The target was methylated-DNA--protein-cysteine methyltransferase from Alphaproteobacteria.

Target sequence: MYSATLSTPVGPLTVTSNGTAITRVSWEGPKGHDARPELTEALSQLDAYFEGTLKDFDLPLAVEAPAFQVQVCEVMQSIPFGETLTYGDIAKRLDVPAQAIGQACGGNPIPVIIPCHRVLGATSLGGYSGEGGVETKVWLLRHEGAAGLLI

Starting minibinder sequence: SLHLVNAIVTELILTYIYLKFMFNFVALKQARGENPARVRELFERTLKEAEELEKEVEEYYNSLSDKYKEQKEQLEELLKKVRELIRETKEALS

Binding was never measured, and every structure and effect described here came from a computational prediction.

Round 1 swapped binder Arg32 to Pro and Arg45 to His, and the variant ranked far lower than the start. Arg32, on helix 1, had hydrogen-bonded to target Ser7, and Arg45, on helix 2, to the backbone of target Glu51. The variant could not be placed reliably on the target. Proline may have disrupted its helix, but neither swap was tried alone.

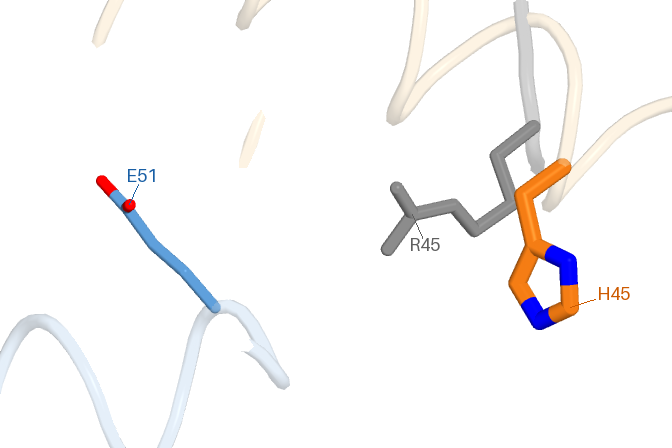
Binder Arg45 to His beside target Glu51, with the old side chain in gray, the new one in orange and the target residue in blue. Each close-up shows one of several predicted models, with close polar atoms joined by dashes; the discussion ignores those that don't recur across predictions.

Round 2, again from the start, changed Phe25 to Ile and Lys29 to Arg and was predicted to weaken binding greatly. Phe25 had rested against target Thr8, Pro9, Phe50 and Glu51, while Lys29 formed salt bridges with target Asp47 and Glu51. No trustworthy complex emerged. Since arginine kept the positive charge, the missing aromatic ring was a plausible cause, though an unproven one.

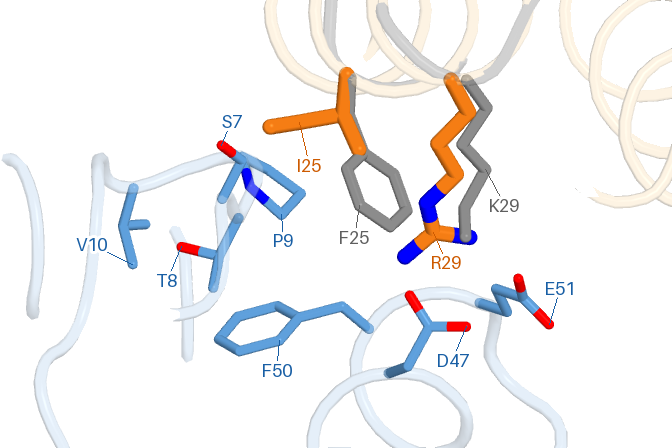
Phe25 to Ile and Lys29 to Arg, laid onto the earlier pose, with target Ser7 through Val10, Asp47, Phe50 and Glu51.

In round 3, Tyr18 to Val had a strongly negative predicted effect. The tyrosine had packed against target Trp139 and His143, with a hydrogen bond to His143 and a backbone hydrogen bond to Trp139. With valine, the binder's position became uncertain. A short, branched side chain probably could replace neither the ring's broad surface nor its hydroxyl.

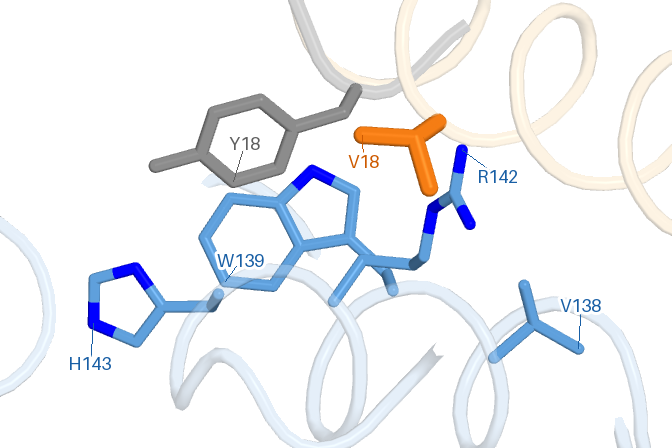
Tyr18 to Val among target Val138, Trp139, Arg142 and His143.

Met22 to Arg, in round 4, was far inferior by the score, so the start remained the incumbent. Methionine had lain against target Trp139, and the variant found no dependable binding mode. Arginine can stack on tryptophan, but here its charge may have been costly to bury where a flexible, nonpolar chain had fitted.

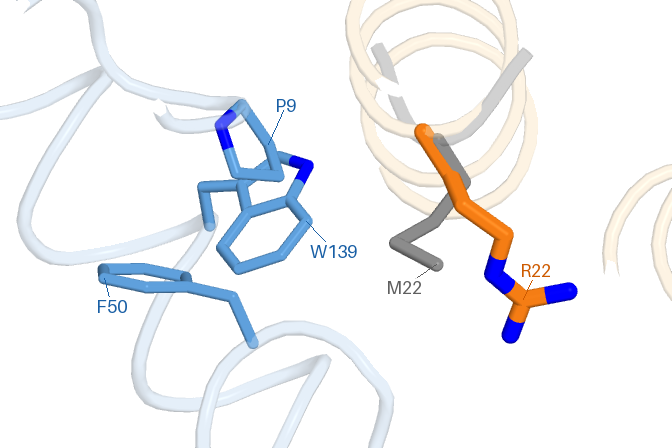
Met22 to Arg near target Pro9, Phe50 and Trp139.

Round 5 swapped Thr15 to Ala, which ranked higher and became the incumbent. Threonine had hydrogen-bonded to target Arg142, which alanine only grazed. Elsewhere, binder Met22 gained packing against target Pro9, and binder Leu14 lost its packing against Arg142. Alanine's small size and preference for helices may have let helix 1 settle better, outweighing the lost bond.

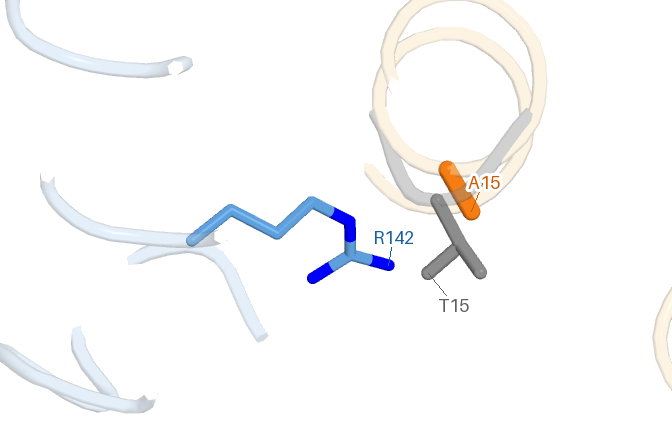
Thr15 to Ala next to target Arg142.

Round 6 combined Ile17 to Lys with Arg32 to Lys, a pair that was expected to hurt and was dropped. Ile17 had only brushed target Trp139, while Arg32 had hydrogen-bonded to target Ser7. Neither lysine held a consistent contact, and the binder sat differently on the target. The lost bond may have mattered, but the contacts did not reveal which swap moved the binder.

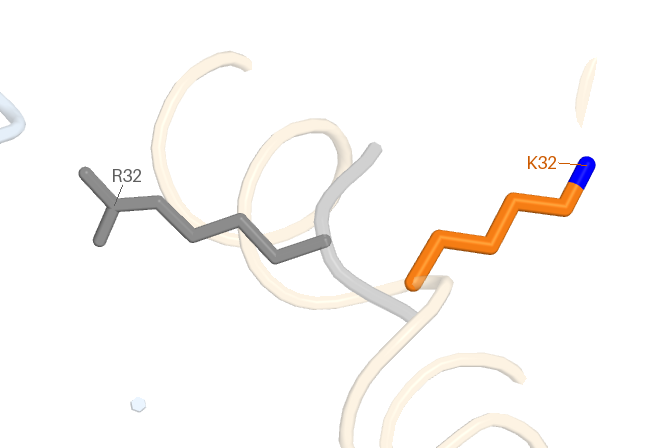
Arg32 to Lys, with the old binder laid onto the new pose and no target residue near enough to draw.

In round 7, Tyr18 to Phe and Arg38 to Met together ranked far below the incumbent. Tyr18 had packed against target Trp139, Arg142 and His143 and hydrogen-bonded to His143. Arg38 had held target Glu51 through packing, a salt bridge and a hydrogen bond to its backbone. The variant's placement was unreliable. Both swaps removed polar groups while keeping much of the bulk, suggesting that shape alone was insufficient at one or both sites.

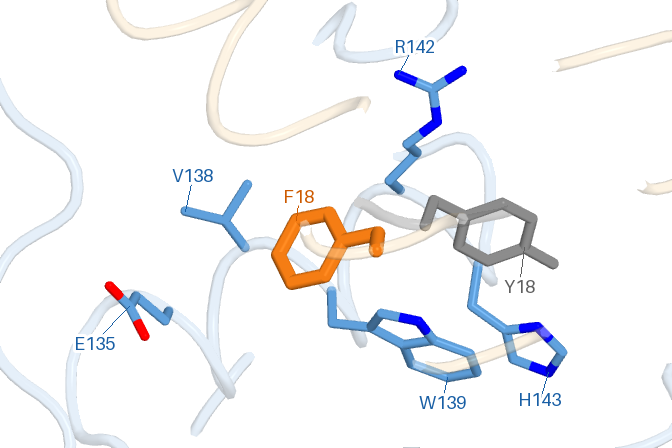
Tyr18 to Phe with target Glu135, Val138, Trp139, Arg142 and His143.

Round 8 changed Phe25 to Trp and Arg45 to Lys and was predicted to strengthen binding greatly, so both swaps were carried forward. Tryptophan kept the packing against target Ser7, Thr8, Pro9, Phe50 and Glu51 and added a hydrogen bond to the Ser7 backbone. Its indole ring offered an NH donor that phenylalanine lacked. Lys45 gave up arginine's bond to the Glu51 backbone and found no lasting partner, so the contacts pointed toward Trp25, although this round could not separate the two.

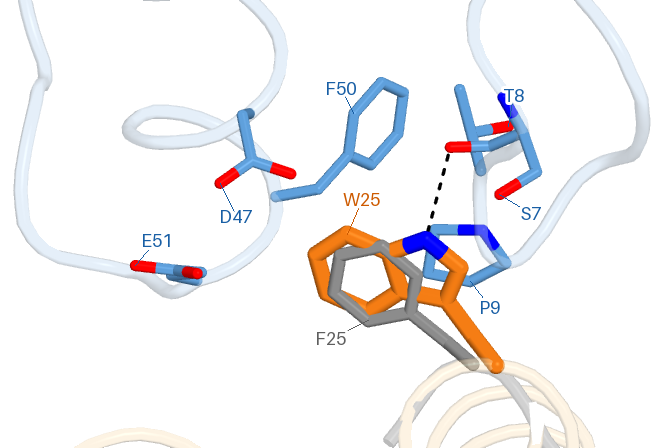
Phe25 to Trp among target Ser7, Thr8, Pro9, Asp47, Phe50 and Glu51.

For round 9, Tyr18 to Phe was paired with Lys29 to Ile, and the predicted effect was strongly negative. The swaps removed the hydroxyl suited to bonding with target His143 and the charge that had paired with target Asp47 and Glu51. No convincing arrangement of the two proteins remained. Phe18 had now appeared in two poorly ranked variants, but each had a second swap, leaving the hydroxyl's own worth uncertain.

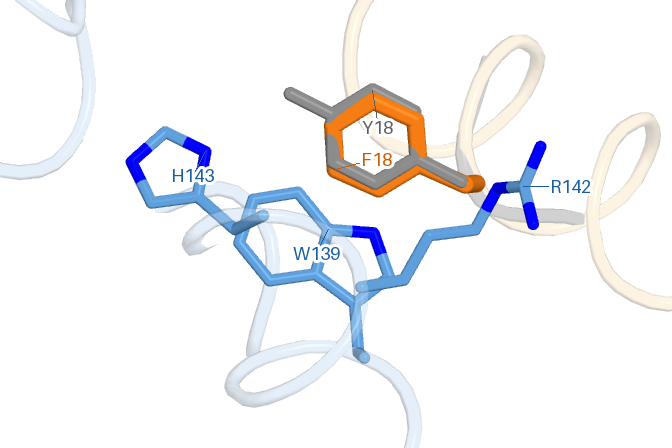
Tyr18 to Phe, laid onto the earlier pose, beside target Trp139, Arg142 and His143.

Trp25 to Tyr and Leu42 to Lys, in round 10, were expected to hurt badly. Trp25 had spanned the target from Ser7 and Pro9 across to Phe50 and Glu51, and Leu42 had leaned on that same glutamate. The modelled complex was too uncertain to read new contacts from. Tyrosine may have fitted the patch less well, or lysine may have been a poor substitute for leucine's nonpolar surface.

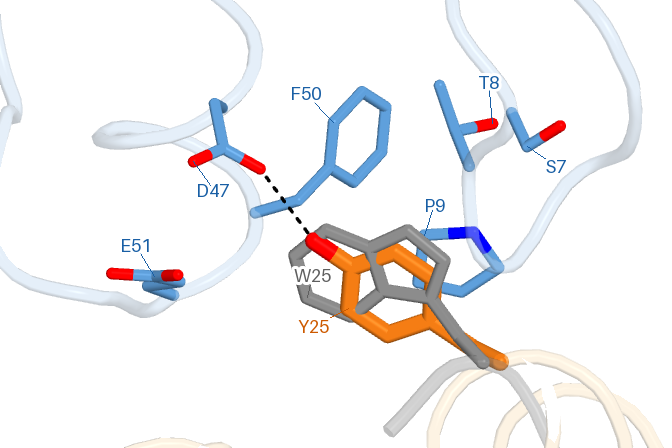
Trp25 to Tyr with target Ser7, Thr8, Pro9, Asp47, Phe50 and Glu51.

Round 11 made the single swap Trp25 to Phe, which ranked far lower. Phenylalanine still packed against target Thr8, Pro9, Phe50 and Glu51, but the packing and hydrogen bond to target Ser7 disappeared, as did binder Arg32's bond to that serine. Because Lys45 stayed in place, this comparison isolated position 25 and supported tryptophan as the main source of the gain in round 8.

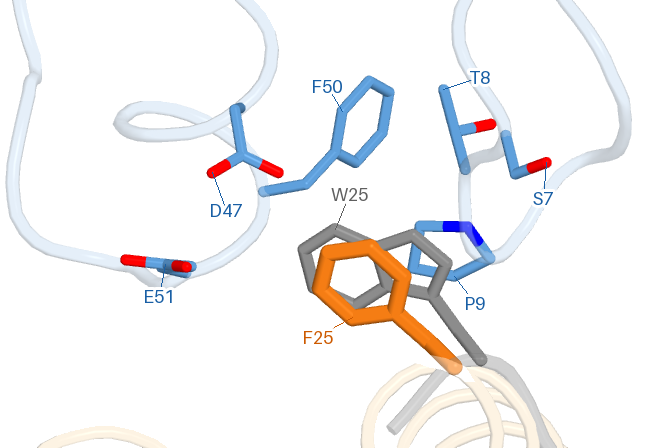
Trp25 to Phe facing target Ser7, Thr8, Pro9, Asp47, Phe50 and Glu51.

In round 12, Leu42 to Val was inferior by the score. Leucine had packed against target Glu51, which the shorter valine scarcely reached. Binder Phe21 also lost its packing against target Pro9, and binder Arg32 its hydrogen bond to target Ser7. Leucine's length on helix 2 may therefore have helped keep helix 1 seated as well.

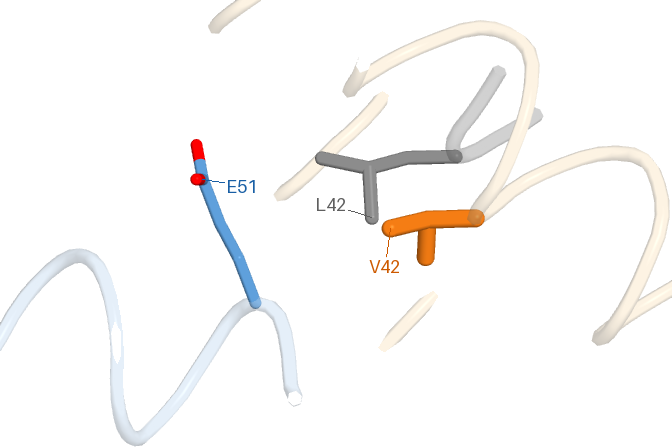
Leu42 to Val beside target Glu51.

Round 13 swapped Arg38 to Leu and Leu42 to Arg, and binding was predicted to weaken sharply. Both original residues had packed against target Glu51, with Arg38 also supplying the salt bridge and the bond to its backbone. Exchanging them preserved the binder's net charge, yet left it without a well-defined position. The glutamate apparently favored charge and nonpolar packing in particular places.

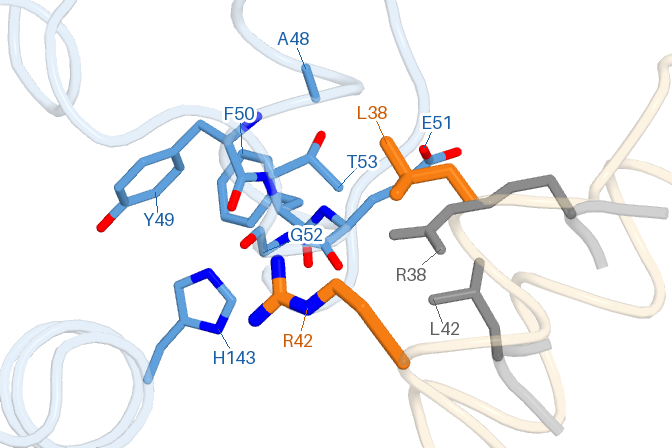
Arg38 to Leu and Leu42 to Arg, laid onto the earlier pose, with target Ala48 through Thr53 and His143.

Trp25 to His, in round 14, ranked far lower, leaving the round 8 design as the incumbent. Histidine retained packing against target Thr8 and Pro9 but no longer engaged Ser7, Phe50 or Glu51. Although it too could donate a hydrogen bond, its smaller, more polar ring seemed unable to bridge the target's loop and the neighboring helix.

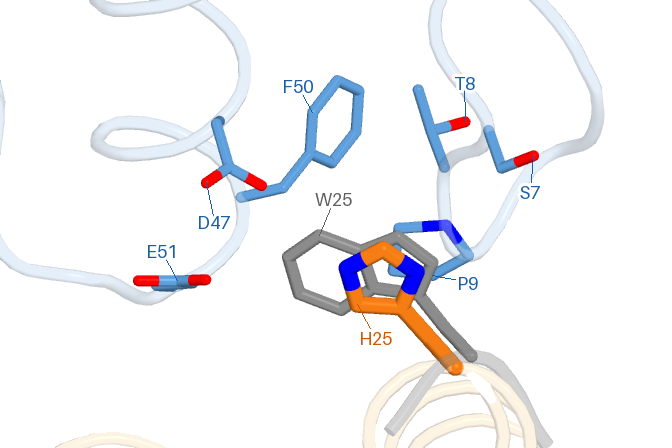
Trp25 to His near target Ser7, Thr8, Pro9, Asp47, Phe50 and Glu51.

Round 15 combined Leu14 to Tyr with Phe21 to Lys, and the pair was superior by the score and was kept. Tyr14 preserved leucine's contact with target Val138 and extended to target Glu135. Lys21 packed against target Pro9 and Trp139, as phenylalanine had, and added a salt bridge to Glu135, which binder Ile17 now also contacted. Lysine's carbon chain probably stood in for the ring while its tip met the acid, but neither swap could be credited alone.

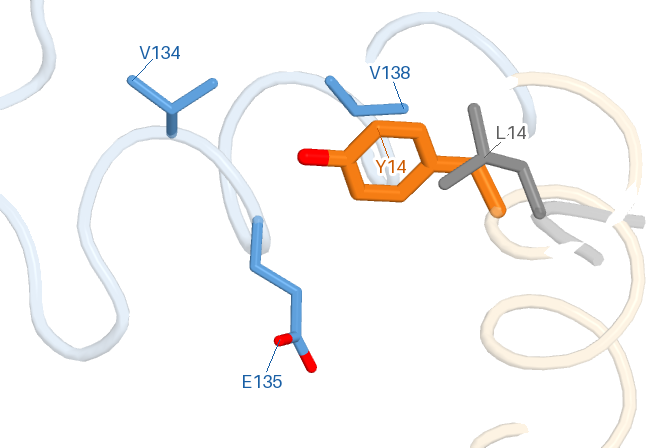
Leu14 to Tyr with target Val134, Glu135 and Val138.

The round 15 design was the best overall, ranking far higher than the start with a confidently predicted interface. It carried Leu14 to Tyr, Thr15 to Ala, Phe21 to Lys, Phe25 to Trp and Arg45 to Lys.

Final sequence: SLHLVNAIVTELIYAYIYLKKMFNWVALKQARGENPARVRELFEKTLKEAEELEKEVEEYYNSLSDKYKEQKEQLEELLKKVRELIRETKEALS

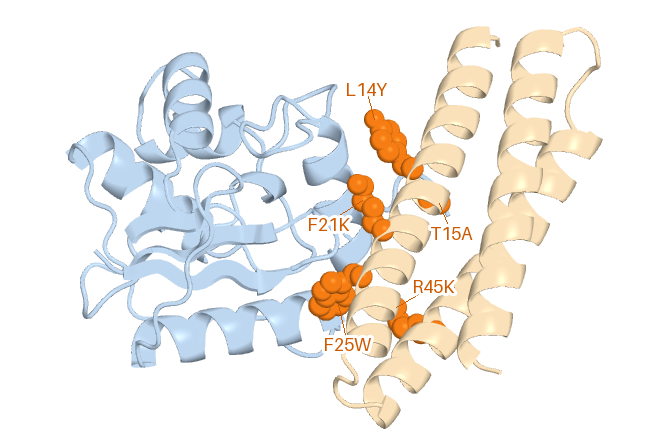
The whole final complex, with the target in pale blue, the binder in pale orange and side chains that differ from the start as orange spheres.

The predictions favored a binder anchored by two aromatics on helix 1. Position 25 did best with tryptophan, which covered the target's Pro9 and Phe50 patch and bonded to the Ser7 backbone. Position 18 did best with tyrosine against target Trp139 and His143, and nonpolar Met22 lay between the two anchors. Around this core, the preferred designs met target acids with positive side chains: Lys29 for Asp47 and Glu51, Arg38 for Glu51, and Lys21 for Glu135. Leu42 supplied packing from helix 2, small alanine was preferred to threonine at position 15, and Tyr14 was favored in combination with Lys21.

The predictions argued against smaller rings at binder position 25, valine at 18 or 42, and arginine at 22. Variants that removed the Tyr18 hydroxyl, neutralized position 29 or 38, put a charge at 42 or placed proline at 32 also ranked far lower, though that evidence came only from paired swaps.